# Fitting two helices to ubiquitin-fold modifier-conjugating enzyme 1

A surface that mixes nonpolar patches with charged side chains and exposed backbone poses a chemical problem: a binder has to cover the hydrocarbon without stripping water from polar groups that it cannot pair. The site considered here, on ubiquitin-fold modifier-conjugating enzyme 1, was such a surface, and the binder was a 67-residue miniprotein with two helices. All structures and binding outcomes described here were computed, and none came from an assay.

Target sequence: MSSEGAVDHLPSMKYLAGPRDKVDWENRLTEEFLALINICESNKNEGKDWFTIEPTADGLKWSGKCWFYHEMKKYEFDYEFELPVSYPLTPPEILIPSLDGKTAKMYRGGAICMTDHFYPLWKKHVPKFGIIHALVLGLAPWLAAEVPDLVGKNLI

Starting binder: SLSEETREELRELADELYESIEELAEFYREHSSSGSGGDSEEAQEELDNIQDKILDIMERMEELLNQ

This is the structural model for those sequences.
């Protein structure tokens, strides 16, 4: 194995491989785990934990807990997503079922509405973007924008 | 294992990342209230700058973790 490839591969994704691409999917999934671990370790070192995540064995279904602090209170939600058939060409649709119906920034079933700007950003960076980018550029800013509003409306 | 200098830089990057995510959320709040228009050229430039900053931070974190 070339040392150059090992040095350059965290946390950016290089494999354009979906769940049905067998060995290439296993390589892609390894990239996804490494990227997630790197951010999780950095966040823990700073006391900036805001999510946990775990997949099913095949890497198709993912779930965890996410947090946001507002006015010194911690707001915690279960979130989940399934990778689309066209992943990584299409980003995952992240669900927060407990918030279903509570905000206009959410589709039925609890799928958060990522802004019109996230999807073009994702497409521009295929295959480099992965699950960590959907969390950092999609979920995190959604929580930061929506949790204060929901609290202010007494809906959470 | 990581050196203490590297851990310190990762700490600073994590702080910057958190702040940039808050900045992006504020952008979304400011531009979601219109409901009827697309973003101005100025708003699009602001969004691009915030997103690029987040990506740069993540790339720097990657670089440090690969030393």
């Amino acid at each position: 194995m070339s040392s150059e490839g090992a040095v350059d591969h965290l946390p950016s994704m290089k494999y354009l491989a979906g769940p049905r691409d067998k060995v290439d999917w296993e390589n892609r999934l390894t990239e996804e785990f490494l990227a997630l671990i790197n951010i999780c370790e950095s966040n823990k070192n700073e006391g900036k934990d805001w999510f946990t995540i775990e997949p099913t064995a095949d890497g198709l279904k993912w779930s965890g807990k996410c947090w946001f602090y507002h006015e010194m209170k911690k707001y915690e939600f279960d979130y989940e997503f399934e990778l689309p058939v066209s992943y990584p060409l299409t980003p995952p649709e992240i669900l927060i079922p407990s918030l279903d119906g509570k905000t206009a920034k959410m589709y039925r079933g609890g799928a958060i509405c990522m802004t019109d700007h996230f999807y073009p950003l994702w497409k521009k960076h295929v295959p480099k973007f992965g699950i960590i980018h959907a969390l950092v550029l999609g979920l995190a800013p959604w929580l930061a924008a929506e949790v204060p509003d929901l609290v202010g409306k007494n809906l959470i | 294992s990581l050196s203490e200098e590297t851990r310190e830089e990762l700490r600073e990057l994590a702080d910057e990342l958190y702040e940039s995510i808050e900045e992006l959320a504020e952008f979304y709040r400011e531009h979601s209230s219109s409901g009827s228009g697309g973003d101005s050229e100025e708003a699009q430039e602001e969004l691009d700058n915030i997103q690029d900053k987040i990506l740069d931070i993540m790339e720097r974190m990657e670089e440090l973790l690969n030393q």

In the starting model, binder helix 1 ran from the target's E46 and K48 to its P141, A144 and A145. Helix 2 crossed the target's H117, L137 and F129 toward L10. Each step mutated the binder and was compared with the reference, the best design up to that point.

## The end of helix 1 and its neighbors

Step 1 made H31→K at the end of helix 1, where the histidine had no lasting contact with the target. After this mutation, the binder was predicted to hold on far more loosely than the reference. No reliable bound arrangement emerged, and the contacts did not explain why.

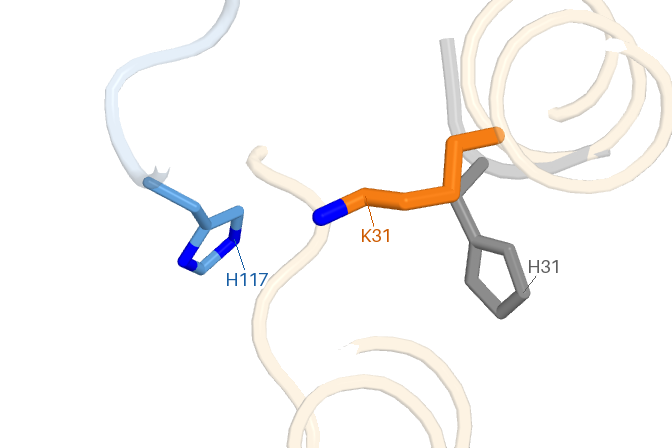
H31→K near the target's H117, with the old side chain gray, the new one orange and the target blue. These views use one predicted model apiece and draw its polar contacts as dashes; the text goes by what most predictions agree on, which may be fewer bonds.

Step 2 made E22→I/Y28→E/N66→V. E22 had grazed the target's F68 and A144, Y28 had rested on T115 and P141, and N66 had hydrogen-bonded to the backbone of target L10. On this prediction, the set made binding much weaker, leaving no trustworthy complex. A carboxylate beside the nonpolar P141 ring may have been costly, although valine also lacked the amide that N66 had used.

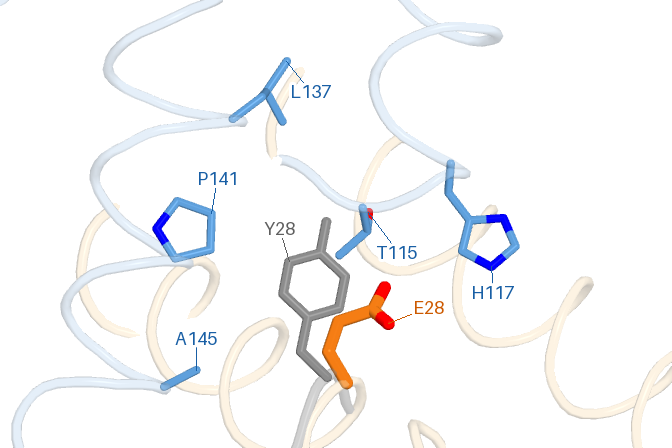
Y28→E laid onto the earlier pose, with target residues including T115, H117 and P141.

## Around the target's E46 and N-terminal segment

In step 3 the binder was modified through A14→W, replacing a methyl group that lay against the target's E46. Its predicted affinity rose, and this became the reference. The indole reached the target's I39, S42, N43, E46 and K48 and hydrogen-bonded to S42. Binder L17 also gained contact with V136, and Y18 with K48, including a backbone hydrogen bond. The large ring probably filled space that alanine had left empty, since even charged residues offer hydrocarbon stems to lie against.

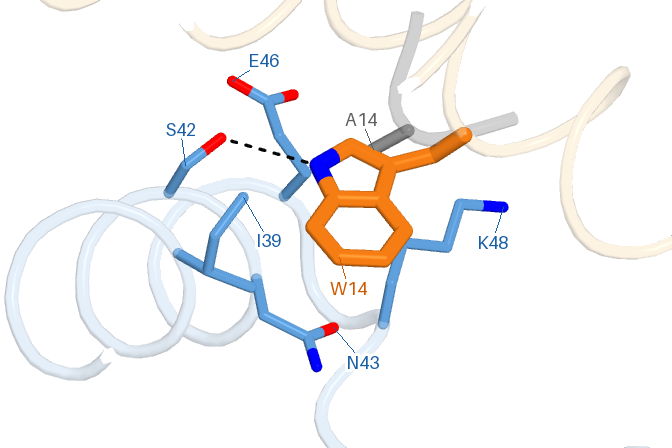
A14→W with the target's I39, S42, N43, E46 and K48.

Step 4 made L2→H/F27→W/E59→Q. In the reference, F27 lay against the target's H117, while L2 and E59 had no steady partners. The computed outcome was a more stable complex, and all three mutations were carried forward. H2 remained free, W27 stayed on H117, and Q59 met the target's H9, L10 and P11, hydrogen-bonding to the L10 backbone. Binder Y28 traded P141 for K105, W142 and a hydrogen bond to the C113 backbone. Unlike a carboxylate, an amide can donate to a backbone carbonyl, which made Q59 a plausible but unisolated contributor.

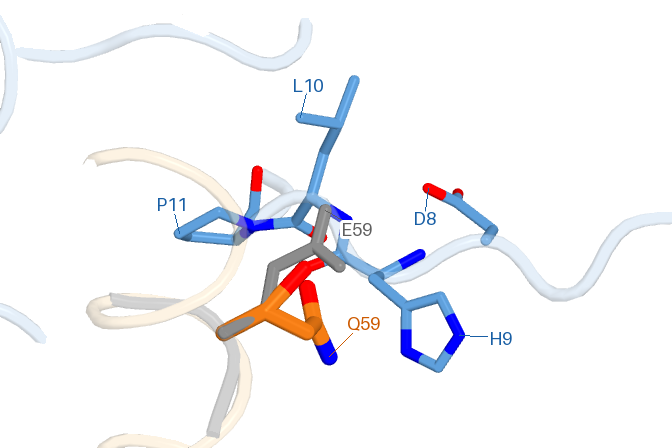
E59→Q with the target's D8, H9, L10 and P11.

Step 5 made R11→H/W14→Y/R29→D. R11 had formed a salt bridge with the target's E46, W14 had covered the neighboring patch, and R29 had hydrogen-bonded to the A145 backbone. The predicted effect on binding, judged against the reference, was a large reduction, with no dependable placement of the binder. The smaller ring, the loss of the salt bridge and the charge reversal at 29 could each have contributed.

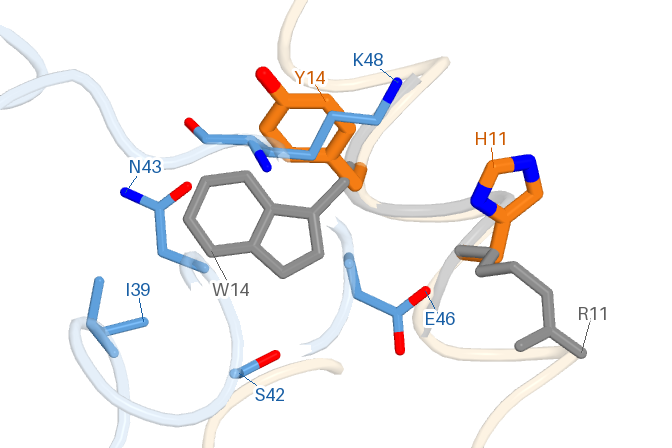
W14→Y/R11→H laid onto the earlier pose, with target residues including S42, E46 and K48.

## The face from the target's W50 to H117

Step 6 made Y18→P/W27→F/Q51→R. Y18 had touched the target's K48 and W50, W27 had lain on H117, and Q51 had met L121 and hydrogen-bonded to the H117 backbone. As far as predicted binding went, the set was strongly detrimental, and no convincing complex formed. Proline lacks the backbone NH that a helix needs, so helix 1 may have been distorted, while arginine may have fitted poorly in the glutamine's place.

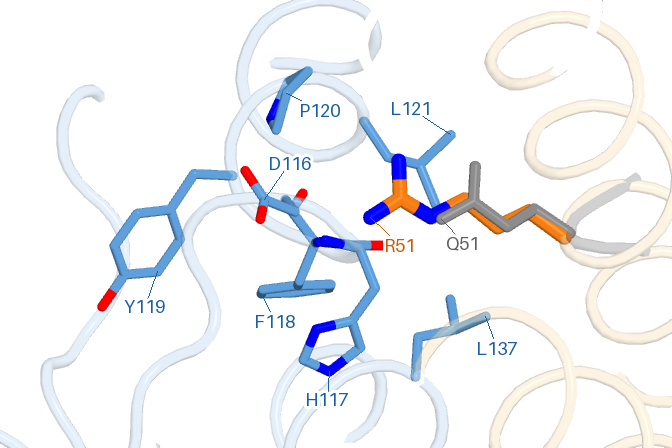
Q51→R laid onto the earlier pose, with target residues including H117 and L121.

Step 7 made L10→Y/I21→Q/L55→R. Binder L10 had only brushed the target's S42 and E46, whereas I21 sat on A140 and P141, and L55 on the target's L10, F129 and L137. After these mutations, the modelled binder held on much more loosely than the reference and found no secure position. The likely cost lay in pressing an amide and a charge against nonpolar surfaces that could not replace their water.

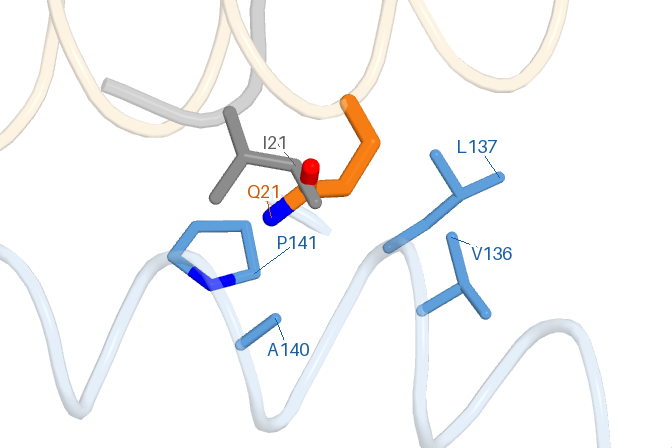
I21→Q with the target's V136, L137, A140 and P141.

Step 8 made A25→I/Y28→D/E62→Q. A25 had nestled against the target's P141, A144 and A145, and E62 against P11. Y28 had touched K105, H117, W142 and A145 and bonded to the C113 backbone. On this prediction, binding became far weaker, and the complex could not be placed reliably. Isoleucine may have been too bulky at 25, and an acid at 28 had again accompanied a large loss.

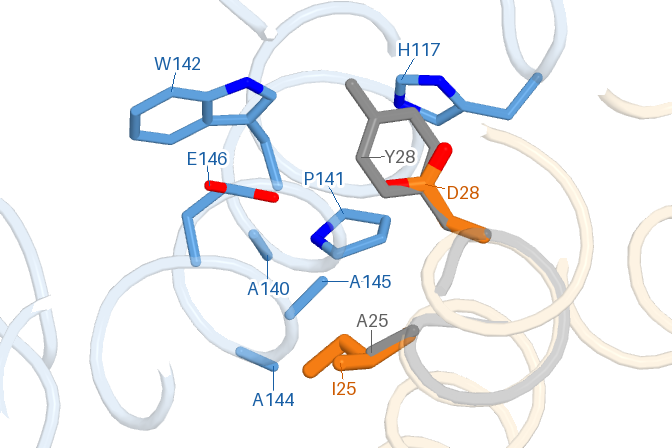
Y28→D/A25→I laid onto the earlier pose, with target residues including P141, W142 and A145.

In step 9 the binder was modified through L17→H/S36→V/Q59→E. L17 had touched the target's V136, S36 had been a loop residue without a steady partner, and Q59 had bonded to the backbone of target L10. Predicted affinity fell sharply, without a credible bound structure. Earlier designs had bound in the model with E59, so the polar histidine on a nonpolar contact was a reasonable suspect, though it was never tried alone.

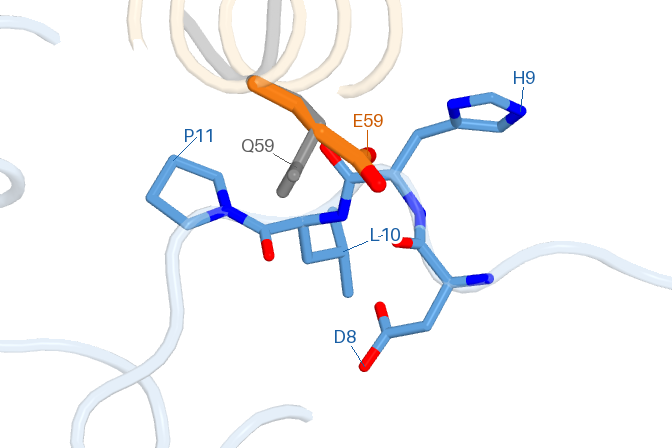
Q59→E laid onto the earlier pose, with the target's D8, H9, L10 and P11.

Step 10 made I21→L/A25→G/S32→D. I21 and A25 had flanked the target's P141, and the backbone of S32 had hydrogen-bonded to K105. The computed outcome was a greatly destabilized complex with no well-defined geometry. Leucine branches farther from the backbone than isoleucine and may have fitted differently, but the contacts did not single out a cause.

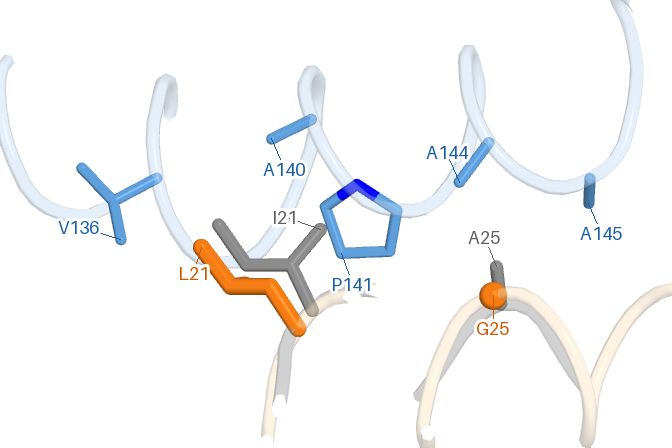
I21→L/A25→G with the target's V136, A140, P141, A144 and A145.

Step 11 made Y18→Q/A25→G/Y28→I. Y18 had engaged the target's K48 and W50, A25 had sat on P141, A144 and A145, and Y28 had reached toward K105, C113 and W142. The predicted effect on binding was an improvement, and all three mutations entered the reference.

I28 now lay on the target's H117, P141 and A145, while Q18 and G25 only grazed their neighbors. Binder L17 and I21 gained contact with W50, and E22 with F68. In exchange, W14 lost I39 and its hydrogen bond to S42, and binder D15 lost its salt bridge with K48. Smaller side chains may have let helix 1 settle into better nonpolar contact. The result also showed that G25 was tolerable in this company, which shifted suspicion in step 10 toward its companions.

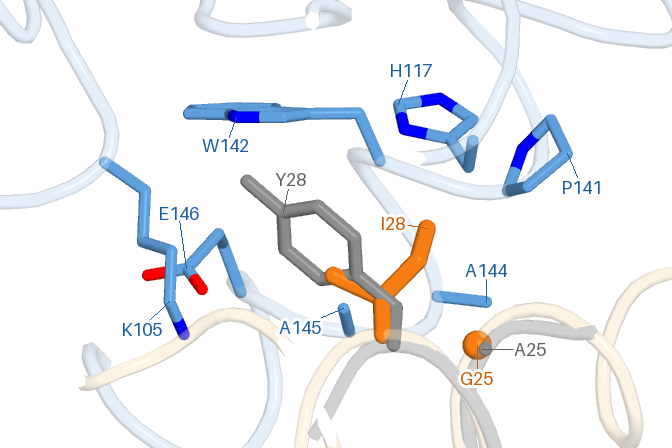
Y28→I/A25→G with target residues including H117, P141, A144 and A145.

## Along the target's N38 to E46 stretch

Step 12 made E12→D, shortening an acidic side chain that had no regular target contact. As far as predicted binding went, the mutation was neutral, and it was not kept. D12 likewise touched nothing steadily, as would suit a position facing water. Elsewhere, binder L55 and Q59 picked up contacts with target L10, without evident benefit.

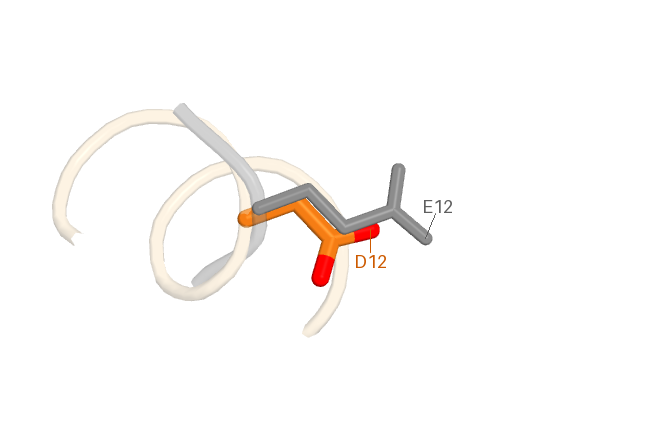
E12→D, with no target residue close enough to be drawn.

Step 13 made L65→I near the end of helix 2, where leucine had leaned on the target's N38. After this mutation, the binder was expected to hold on about as tightly as the reference, which stayed in place. Isoleucine touched S42 as well as N38, but this polar edge apparently had little preference between the isomers.

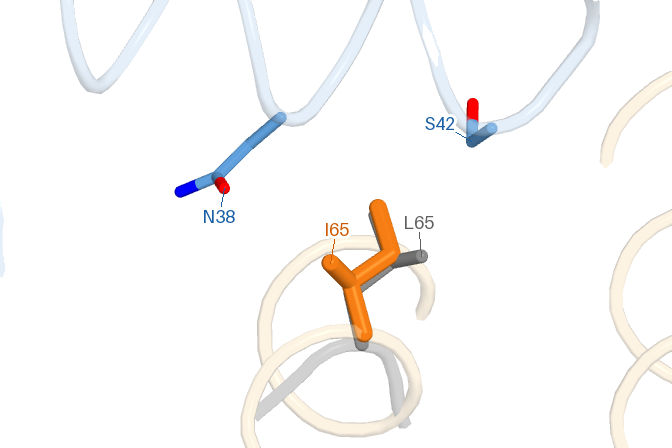
L65→I with the target's N38 and S42.

Step 14 made R11→Y, replacing the arginine that lay along the target's E46 and formed a salt bridge with it. On this prediction, binding was essentially no different, and R11 was retained. Tyrosine still lay against E46, and binder M58 gained contact with P11. The salt bridge thus seemed dispensable, perhaps because water competes well for exposed charges. That made its loss a less likely sole explanation for step 5.

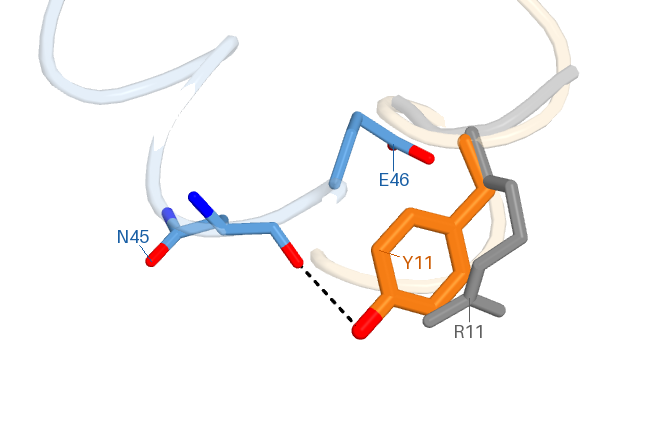
R11→Y with the target's N45 and E46.

In step 15 the binder was modified through E12→D/E42→A/L65→I. Neither glutamate had a steady partner, and L65 had touched the target's N38. Predicted affinity held roughly steady, and the reference was unchanged. D12 and A42 stayed clear of the target, while I65 again added S42, so two individually neutral mutations remained neutral alongside a third outside the interface.

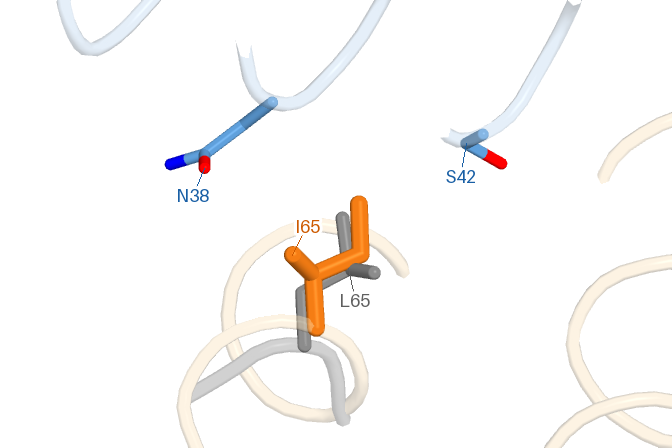
L65→I beside the target's N38 and S42.

## Over the target's L137 and P141

Step 16 made L17→V/I21→F/L55→Y. L17 had rested on the target's W50, I21 on W50, A140 and P141, and L55 on F129 and L137. The computed outcome was a severely destabilized complex, too uncertain to yield contacts. All the replacements were largely nonpolar, which pointed to shape: the rings may have crowded their sites, while valine may have fallen short of W50.

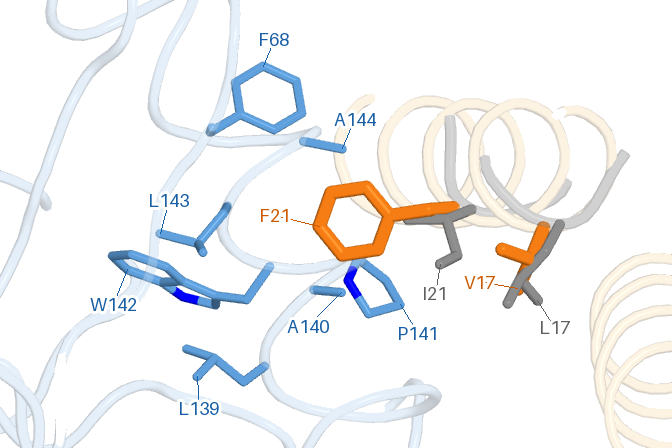
I21→F/L17→V laid onto the earlier pose, with target residues including F68, A140 and P141.

Step 17 made L24→T/L47→Q/I54→V, at residues that touched the target's P141, H117 and L137, respectively. The predicted effect on binding was a large reduction. Each replacement kept its partner, and Q47 even added hydrogen bonds to the backbone of D116 and H117. However, binder L17 and I21 lost W50, and E22 lost F68, undoing contacts gained in step 11. The new hydrogen bonds apparently could not compensate for thinner nonpolar packing.

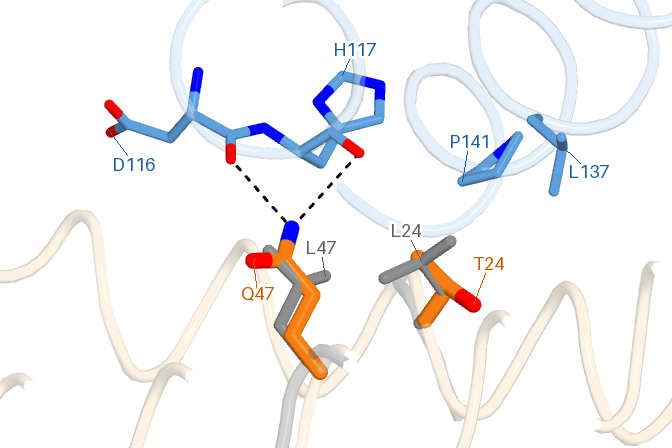
L47→Q/L24→T with the target's D116, H117, L137 and P141.

Step 18 made D48→E/D52→Y/L55→A. The aspartates had no persistent target contacts, while L55 covered the target's F129 and L137. As far as predicted binding went, the set was highly detrimental and gave no reliable complex. Alanine probably left that nonpolar patch poorly covered, although the new tyrosine may also have interfered.

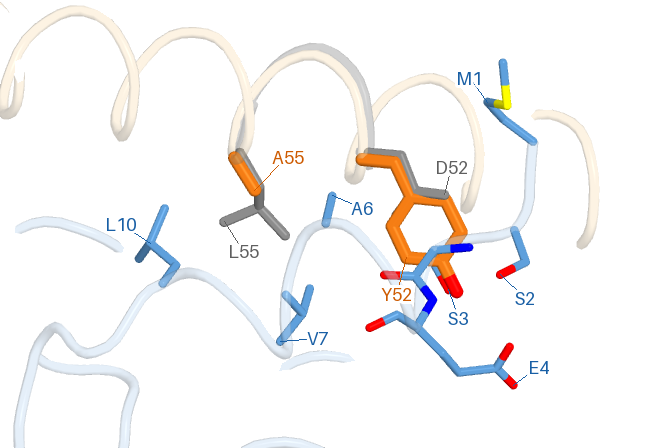
L55→A/D52→Y laid onto the earlier pose, with target N-terminal residues including V7 and L10.

## What the site asked of a binder

The best design was that of step 11, carrying L2→H/A14→W/Y18→Q/A25→G/F27→W/Y28→I/E59→Q. It was predicted to bind far better than the starting binder, with a confidently modelled interface.

Final binder: SHSEETREELRELWDELQESIEELGEWIREHSSSGSGGDSEEAQEELDNIQDKILDIMQRMEELLNQ

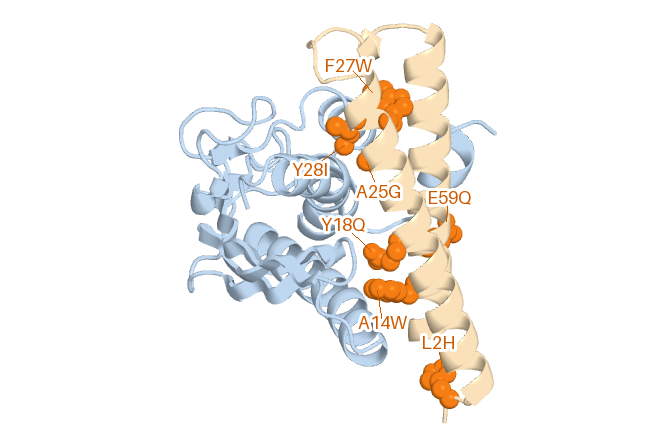
The final complex, with the target pale blue, the binder pale orange and the side chains that differ from the start as orange spheres.

The predictions favored a well-fitted aliphatic center: binder L17 and I21 on the target's W50, I21, L24 and I28 around P141, I54 and L55 on L137, and M58 on V136. They favored a small residue at 25, and tryptophans at the flanks, with W14 against the target's E46 and K48 and W27 against H117. Of these preferences, only W14 was established by a mutation made alone.

In the favored design, binder R29, Q51 and Q59 hydrogen-bonded to target backbone at A144 and A145, H117, and H9, respectively. Positions 11, 12, 42 and 65 tolerated the replacements tried.

The predictions disfavored lysine at 31 and, with the caution owed to grouped mutations, acids at 28, proline within helix 1, and polar or reshaped side chains at 17, 21 and 55. Above all, they favored preserving close nonpolar packing over adding hydrogen bonds at its expense.